Substitutions in an antibody Fv modelled against a Nocardia heme-binding protein

The target was a heme-binding protein from Nocardia.

Target sequence: MVLTLDEAHAISARIRSRAAKLGARVTVAVVDEGGHVRVLDRMDGAPPLSARIAPAKAAGVALFHRDGGELQQLQKAWPALFDRIDRLSPAPIVVGAGSRLIRRDGVVLGAVAVSGGRPEQDDECAEFGLATSRSTPDAA

Starting VH and VL, each numbered sequentially along its chain: VH: EVQLVESGGGLVQPGGSLRLSCAASGFTFSNYYMHWVRQAPGKGLEWVASIKKFFGLIYYADSVKGRFTISADTSKNTAYLQMNSLRAEDTAVYYCARNNDDSSPYAIAYWGQGTLVTVSS VL: DIQMTQSPSSLSASVGDRVTITCRASQSISYSVAWYQQKPGKAPKLLIYSSFRLQSGVPSRFSGSRSGTDFTLTISSLQPEDFATYYCQQTNSNGIVTFGQGTKVEIK

Here is the predicted structure of the unmutated complex.
Amino acid sequence: MVLTLDEAHAISARIRSRAAKLGARVTVAVVDEGGHVRVLDRMDGAPPLSARIAPAKAAGVALFHRDGGELQQLQKAWPALFDRIDRLSPAPIVVGAGSRLIRRDGVVLGAVAVSGGRPEQDDECAEFGLATSRSTPDAA
Amino acid sequence: EVQLVESGGGLVQPGGSLRLSCAASGFTFSNYYMHWVRQAPGKGLEWVASIKKFFGLIYYADSVKGRFTISADTSKNTAYLQMNSLRAEDTAVYYCARNNDDSSPYAIAYWGQGTLVTVSS
Amino acid sequence: DIQMTQSPSSLSASVGDRVTITCRASQSISYSVAWYQQKPGKAPKLLIYSSFRLQSGVPSRFSGSRSGTDFTLTISSLQPEDFATYYCQQTNSNGIVTFGQGTKVEIK
């Protein structure tokens, strides 16, 4: 089971729609279970650095199998580990809000991350992008 | 099937101690957040403490910090709440609970039946 | 710590009514909000997680939404079995869990 490109684009589209509603200009990164980029969409006006931060946040979630919020808790508990993680990881890792696991039927398919807004905006966007069709309200 | 069964509640005098147990079955204990959540009679839900044993993560509500200790014994698949220096305001039904899964780690999906702790003279 | 303020504290409604319960976080939060139903003498039951997502086995008349620090639980068509108290809940980056004070829904 793998995350298809079409599914990754759908996640990105929902995120970018919510970001626009919030007045935020963001970059969305969707990565596979190994932390490799499937989709990287930078909205017009999103800060250039967000194009590097979003995939790094998503890679951290994918490689740890933990959402960004839990990674923040782990970073606070074990700061020495996270000070060294870039040297141990095959890809850059950033810990921060706005990054979530993509899981289907108990299987990790990858991760999504959002950068460029305030931390809470990035997280709201990521959360909305992963809402399911059965329980997904159209927030527009 | 996930099951959580609390035990150890009862009547205790102020200043006394009790140890609550939460026997868990149907899952690998150490990889989940285990919570104690209490509810005083006629009142709302109040979180007390959490443990995720695998990562050594332990958290307490300010109202119990220094008096209560959460722990877990993976060999017995059991979480514990040691309650010391009990006060009248600690009177509540105490629920043991577990988080949903890795994709929703902060949602509390599984709850025990609760055990009543009464602190009075 | 983040405080979660629910409104209203109670409401009365008829079967078939649309019911909305709001929970406001005292500051911006980076994590999911969950919603619970509790009937008298029973443990809470998870309804909504990650602000929007319906828990398995929960009827589709329940839905959740989020706008900034405002979170909403909606029951699109109230049923007799929906008489209960409802709570929102968040967890912050320090692992602190906070519940709202609850909303009692009474069926006329």

All structures and binding outcomes here came from computation, and none was measured experimentally.

The first trial combined VH F55L and D102Y, a predicted step backward in binding from the reference (the best design so far, initially the starting Fv). VH Phe55 in CDR-H2 had packed against target Arg66 and Leu74, whereas the smaller leucine only grazed the surface. In CDR-H3, VH Asp102 had formed a salt bridge with target Arg66, and the neutral tyrosine lay against target Arg103 instead. Either change could have been responsible, and neither was kept.

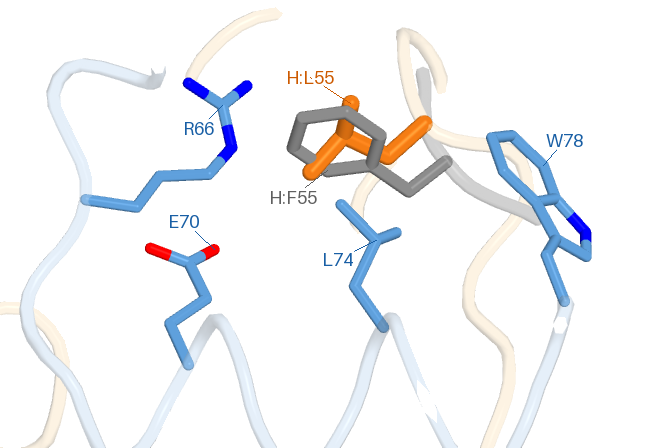
VH F55L near target Arg66, Glu70, Leu74 and Trp78, with the old side chain in gray, the new one in orange and target residues in blue. Dashes in these pictures mark polar contacts in a single prediction; a bond that most other predictions lack is treated as absent in the text.

VL Q55P with S56D had essentially no effect on predicted binding. Neither CDR-L2 position made a lasting contact with the target before or after, which probably explained why a rigid proline and a new charge were tolerated. Elsewhere VH Pro105 settled against target Asp67, without evident benefit. The reference stayed as it was.

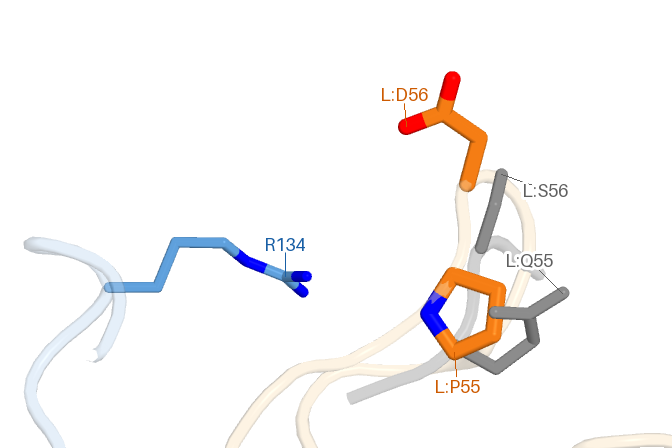
VL Q55P and S56D, shown with target Arg134.

The model suggested that VL G95R hindered recognition of the target. The CDR-L3 glycine had only brushed target Gln73, and arginine packed against it. However, VH Tyr33 lost both its hydrogen bond and its packing with target Glu70, and VH Leu57 came off target Leu74. The long side chain seemed to gain its contact by unsettling VH, and glycine was retained.

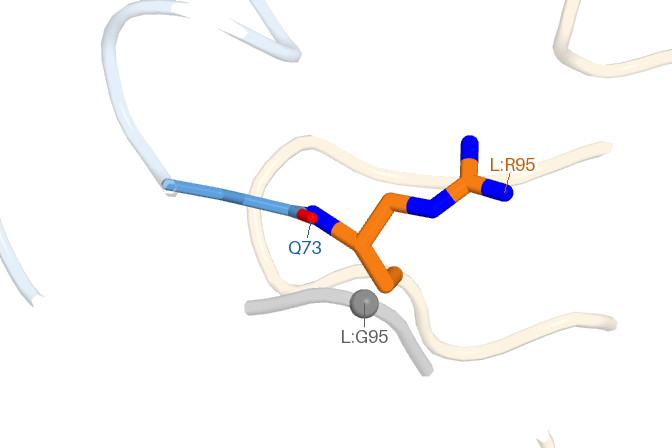
VL G95R beside target Gln73.

VH Y59Q with VL S51Y was a large step backward in predicted binding. VH Tyr59 in CDR-H2 had made only slight contact with target Gln73, while VL Ser51 in CDR-L2 had hydrogen-bonded to target Glu127. The variant could not be placed reliably on the target and was discarded. A tyrosine ring may not have fitted where the small serine reached the carboxylate, although the VH change could also have contributed.

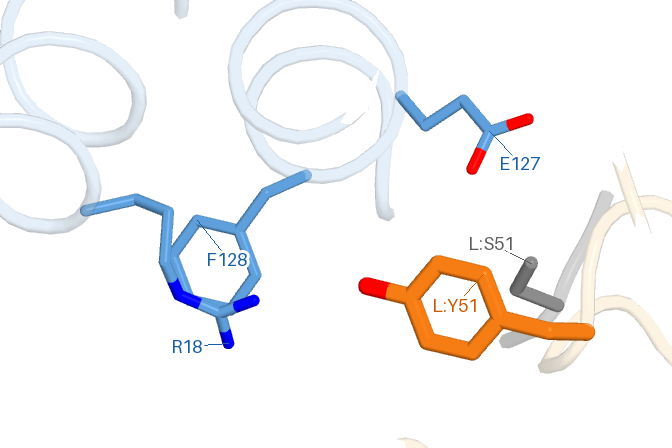
VL S51Y with target Arg18, Glu127 and Phe128.

VL R53K with L54V left predicted binding about the same. In CDR-L2, VL Arg53 had rested on target Ala131; lysine kept the positive charge, packed on neighboring Leu130 and hydrogen-bonded to its backbone. The valine grazed target Arg134 and Ser135, where leucine had made no stable contact. This looked like an even exchange, and the reference was unchanged.

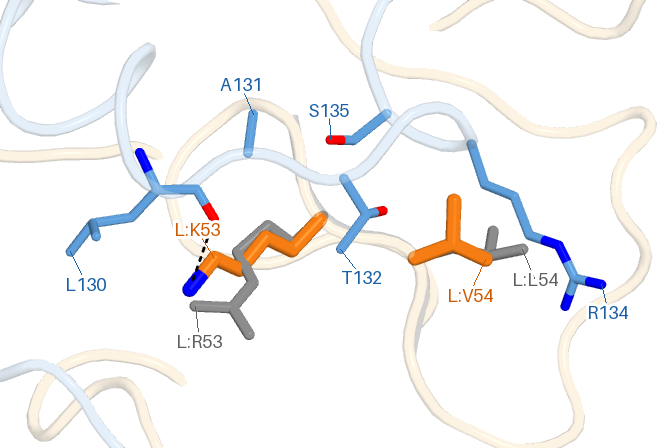
VL R53K and L54V alongside target Leu130, Ala131, Thr132, Arg134 and Ser135.

According to the model, VH L57Y severely hindered recognition. VH Leu57 in CDR-H2 had made a hydrophobic contact with target Leu74, and with tyrosine there no dependable binding arrangement emerged. As the only substitution, it accounted for the loss, perhaps because a longer, rigid ring with a polar tip fitted poorly against that helix. Leucine stayed.

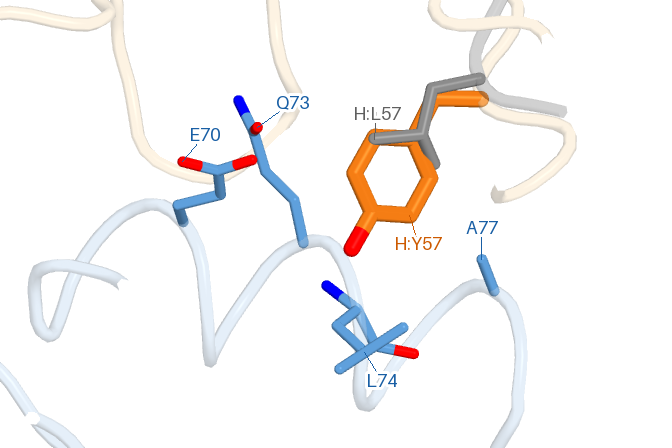
VH L57Y facing target Glu70, Gln73, Leu74 and Ala77.

In terms of predicted binding, VL T91V with G95E fell far below the reference. Both original CDR-L3 residues had lightly touched target Gln73, and the variant's position on the target was too uncertain to read new contacts. Valine removed a hydroxyl, while glutamate added bulk and charge. Together with VL G95R, this suggested that position 95 had little room or needed glycine's flexibility, though the valine was not tested alone. Both were dropped.

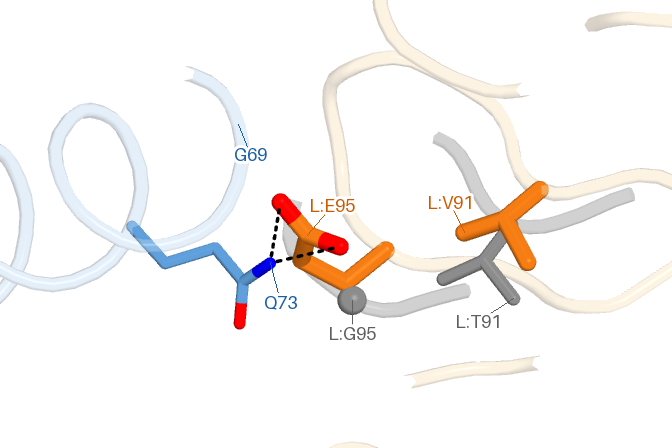
VL T91V and G95E near target Gly69 and Gln73.

VH D102S with VL R53F weakened predicted binding. The VH serine gave up the salt bridge to target Arg66 and hydrogen-bonded to target Arg103 through both backbone and side chain, while VH Asn31 picked up a hydrogen bond to Arg66. The VL phenylalanine covered target Leu130 as well as Ala131. These gains apparently did not make up for removing two charged side chains, and the pair was not adopted.

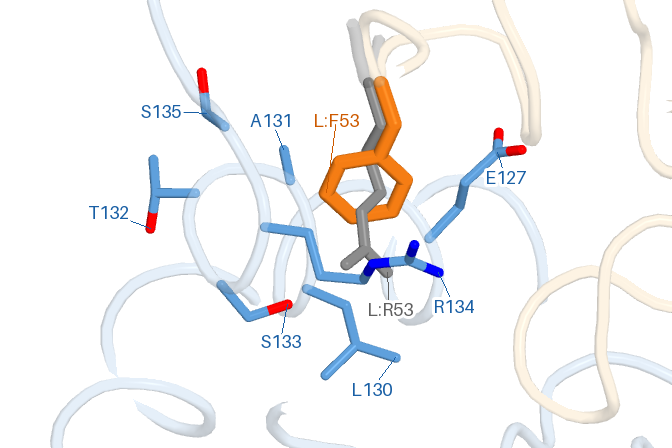
VL R53F with target Glu127 and the stretch from Leu130 to Ser135.

The calculations suggested that VL S32K with R53T greatly impaired recognition. VL Ser32 in CDR-L1 had hydrogen-bonded to target Arg100, and VL Arg53 had packed on target Ala131. No credible complex was obtained, so the reference stood. A long, positive lysine beside Arg100 was a plausible source of crowding and repulsion, but its effect could not be separated from the threonine's.

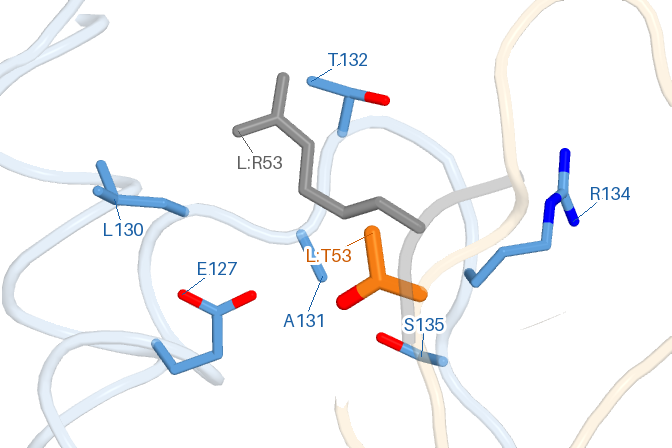
VL R53T near target Glu127, Leu130, Ala131, Thr132, Arg134 and Ser135.

VH P105F with VL R53N was an improvement in predicted binding. VH Pro105 in CDR-H3 had only skimmed target Asp67 and Glu70, whereas phenylalanine packed on target Gly69, whose lack of a side chain can let a ring approach the helix backbone. The VL asparagine traded packing on target Ala131 for light contact there and with Leu130, Thr132 and Ser135. Three other contacts disappeared: VH Asp102 with target Arg66, VH Ser103 with target Arg103, and the VL Asn92 backbone with target Gln73. The Arg66 salt bridge was therefore apparently dispensable. Neither substitution could be credited alone, and both entered the new reference.

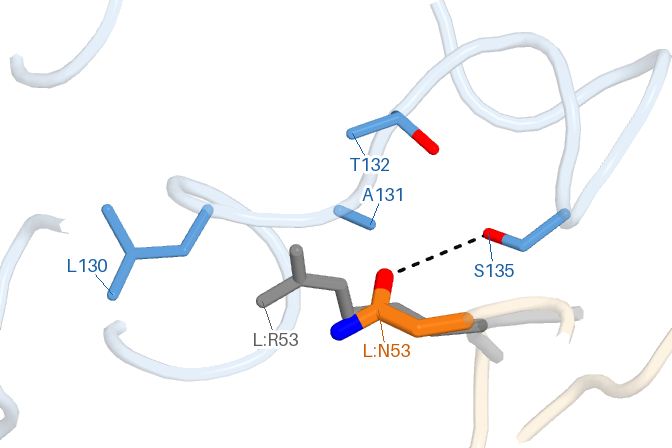
VL R53N beside target Leu130, Ala131, Thr132 and Ser135.

VL S28A improved predicted binding further. Serine and alanine at this CDR-L1 position both packed against target Glu120, so the contacts did not explain the gain. The serine hydroxyl had made no hydrogen bond to the target and may simply have been costly to bury. Alanine was carried forward.

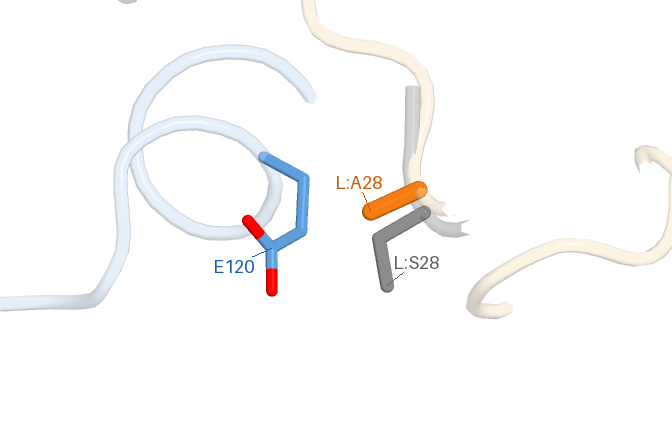
VL S28A against target Glu120.

The model indicated that VH F55W with VL L54Y hindered recognition. VH Phe55 had by then packed on target Arg66, Leu74 and Trp78. Tryptophan kept the latter two, reached Leu81 and made a backbone hydrogen bond with Trp78, but left Arg66. The VL tyrosine packed on target Arg134, which leucine had only brushed. VL Tyr31 exchanged its hydrogen bond to target Gln72 for bonds to the Gly69 and Glu70 backbone, VL Ser50 gained one to target Arg100, and VL Asn53 lost one it had acquired to the target Thr132 backbone. The larger rings may have shifted the fit unfavorably, and neither was kept.

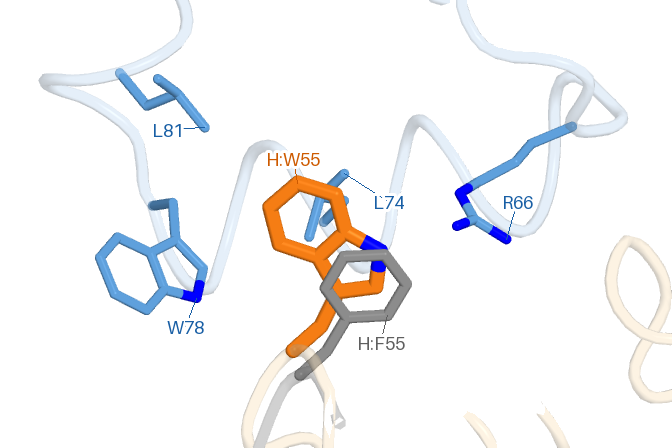
VH F55W among target Arg66, Leu74, Trp78 and Leu81.

For predicted binding, VH Y33F with Y59V was a step backward. In CDR-H1, phenylalanine still packed on target Glu70 but lacked the hydroxyl through which VH Tyr33 had hydrogen-bonded to Glu70 and Gln73. At VH position 59, valine touched target Gln73 as lightly as tyrosine had. The missing hydroxyl was the likelier cause, and both tyrosines remained.

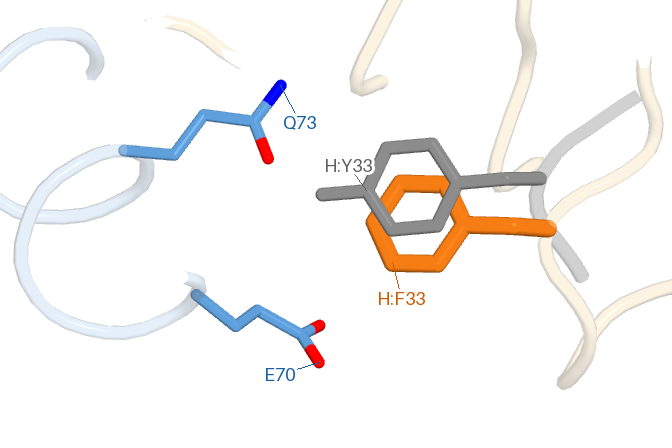
VH Y33F with target Glu70 and Gln73.

VL Y31G with F52Y strengthened predicted binding. VL Tyr31 in CDR-L1 had packed on target Gly69 and Gln72 and hydrogen-bonded to the latter; glycine instead made backbone hydrogen bonds with target Arg100 and Asp123, as though the loop could now sit closer. In CDR-L2, VL Tyr52 preserved the phenylalanine's packing on target Glu127, Phe128 and Ala131, and added a hydrogen bond to Arg18 plus packing and a backbone hydrogen bond with Ser135. VH Tyr59 and the VL Ser93 backbone gained hydrogen bonds to target Gln73, and VL Ser30 packed on target Asp123. The salt bridge from VL Arg66 to Asp123 was lost, as were hydrogen bonds from VL Ser93 and Asn94 to target Lys76. The pair, whose separate contributions were unknown, joined the reference.

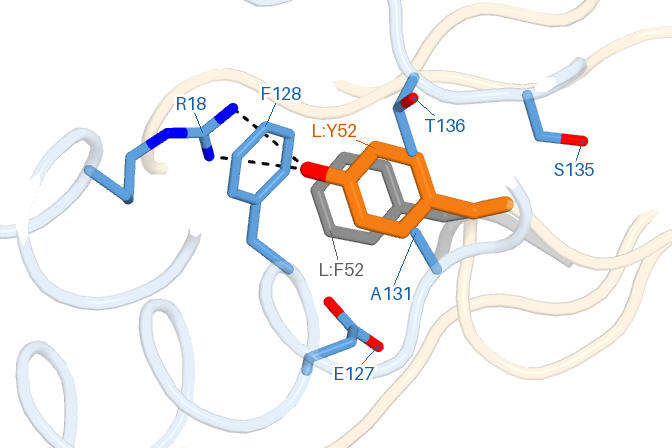
VL F52Y with target Arg18, Glu127, Phe128, Ala131, Ser135 and Thr136.

The model suggested that VL S30K with S32D badly hindered recognition. In CDR-L1, VL Ser30 had packed on target Asp123, and VL Ser32 had come to hydrogen-bond with target Glu127. The variant gave no trustworthy placement and was rejected. Aspartate may have been repelled by Glu127, but since variants with either charge at position 32 fared poorly, a need for a small neutral residue was the simpler inference. Neither was tested alone.

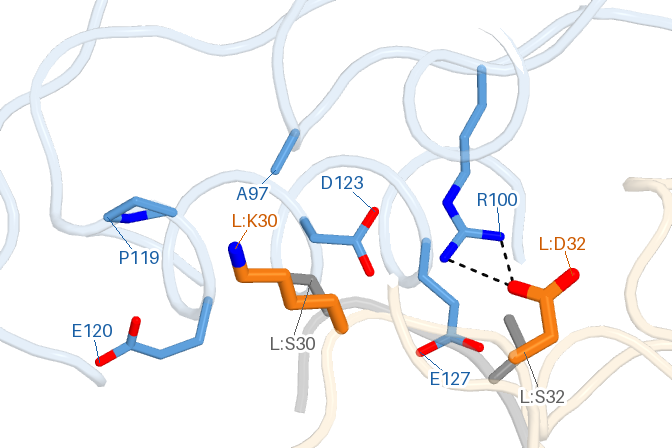
VL S30K and S32D near target Ala97, Arg100, Pro119, Glu120, Asp123 and Glu127.

The best design overall carried VH P105F and VL S28A, Y31G, F52Y and R53N. It was predicted to bind far better than the starting Fv, with a confidently modelled interface.

Final sequences: VH: EVQLVESGGGLVQPGGSLRLSCAASGFTFSNYYMHWVRQAPGKGLEWVASIKKFFGLIYYADSVKGRFTISADTSKNTAYLQMNSLRAEDTAVYYCARNNDDSSFYAIAYWGQGTLVTVSS VL: DIQMTQSPSSLSASVGDRVTITCRASQAISGSVAWYQQKPGKAPKLLIYSSYNLQSGVPSRFSGSRSGTDFTLTISSLQPEDFATYYCQQTNSNGIVTFGQGTKVEIK

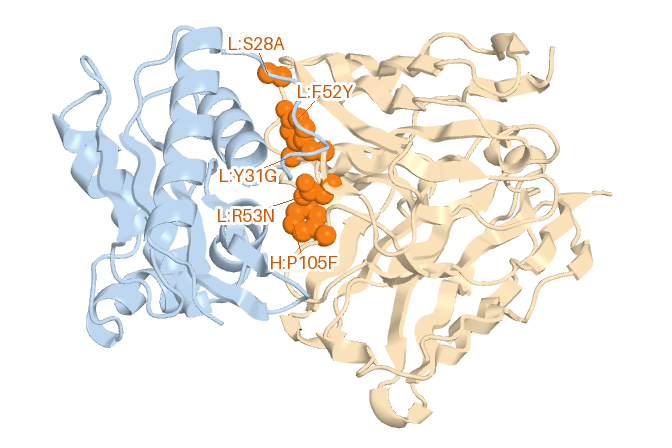
The final complex, with the target in pale blue, the Fv in pale orange and side chains that differ from the start as orange spheres.

The predictions favored a VH that gripped the target from Arg66 to Trp78 with aromatic and hydrophobic side chains: Phe55 on target Arg66, Leu74 and Trp78, Leu57 on Leu74, and Phe105 on Gly69 and Glu70. Target Glu70 also took a hydrogen bond from VH Tyr33 and a salt bridge from VH Lys52, while VH Tyr59 bonded to target Gln73. The acidic VH Asp101 and Asp102 paired with target Arg103.

Against the target helix running from Glu120 to Leu130, the predictions favored small VL residues: Ala28, Ser30, Gly31, Ser32 and Ser51, the last two bonding to target Glu127. VL framework Arg66 supplied a salt bridge to that glutamate, VL Tyr52 combined ring packing with a hydrogen bond to target Arg18, and VL Asn53 reached the target Thr132 backbone. The clearest things to avoid, each tested alone, were tyrosine at VH 57 and arginine at VL 95. Paired substitutions also argued, less directly, against charge at VL 32, bulk at VL 51, resizing VH Phe55 and removing the VH Tyr33 hydroxyl.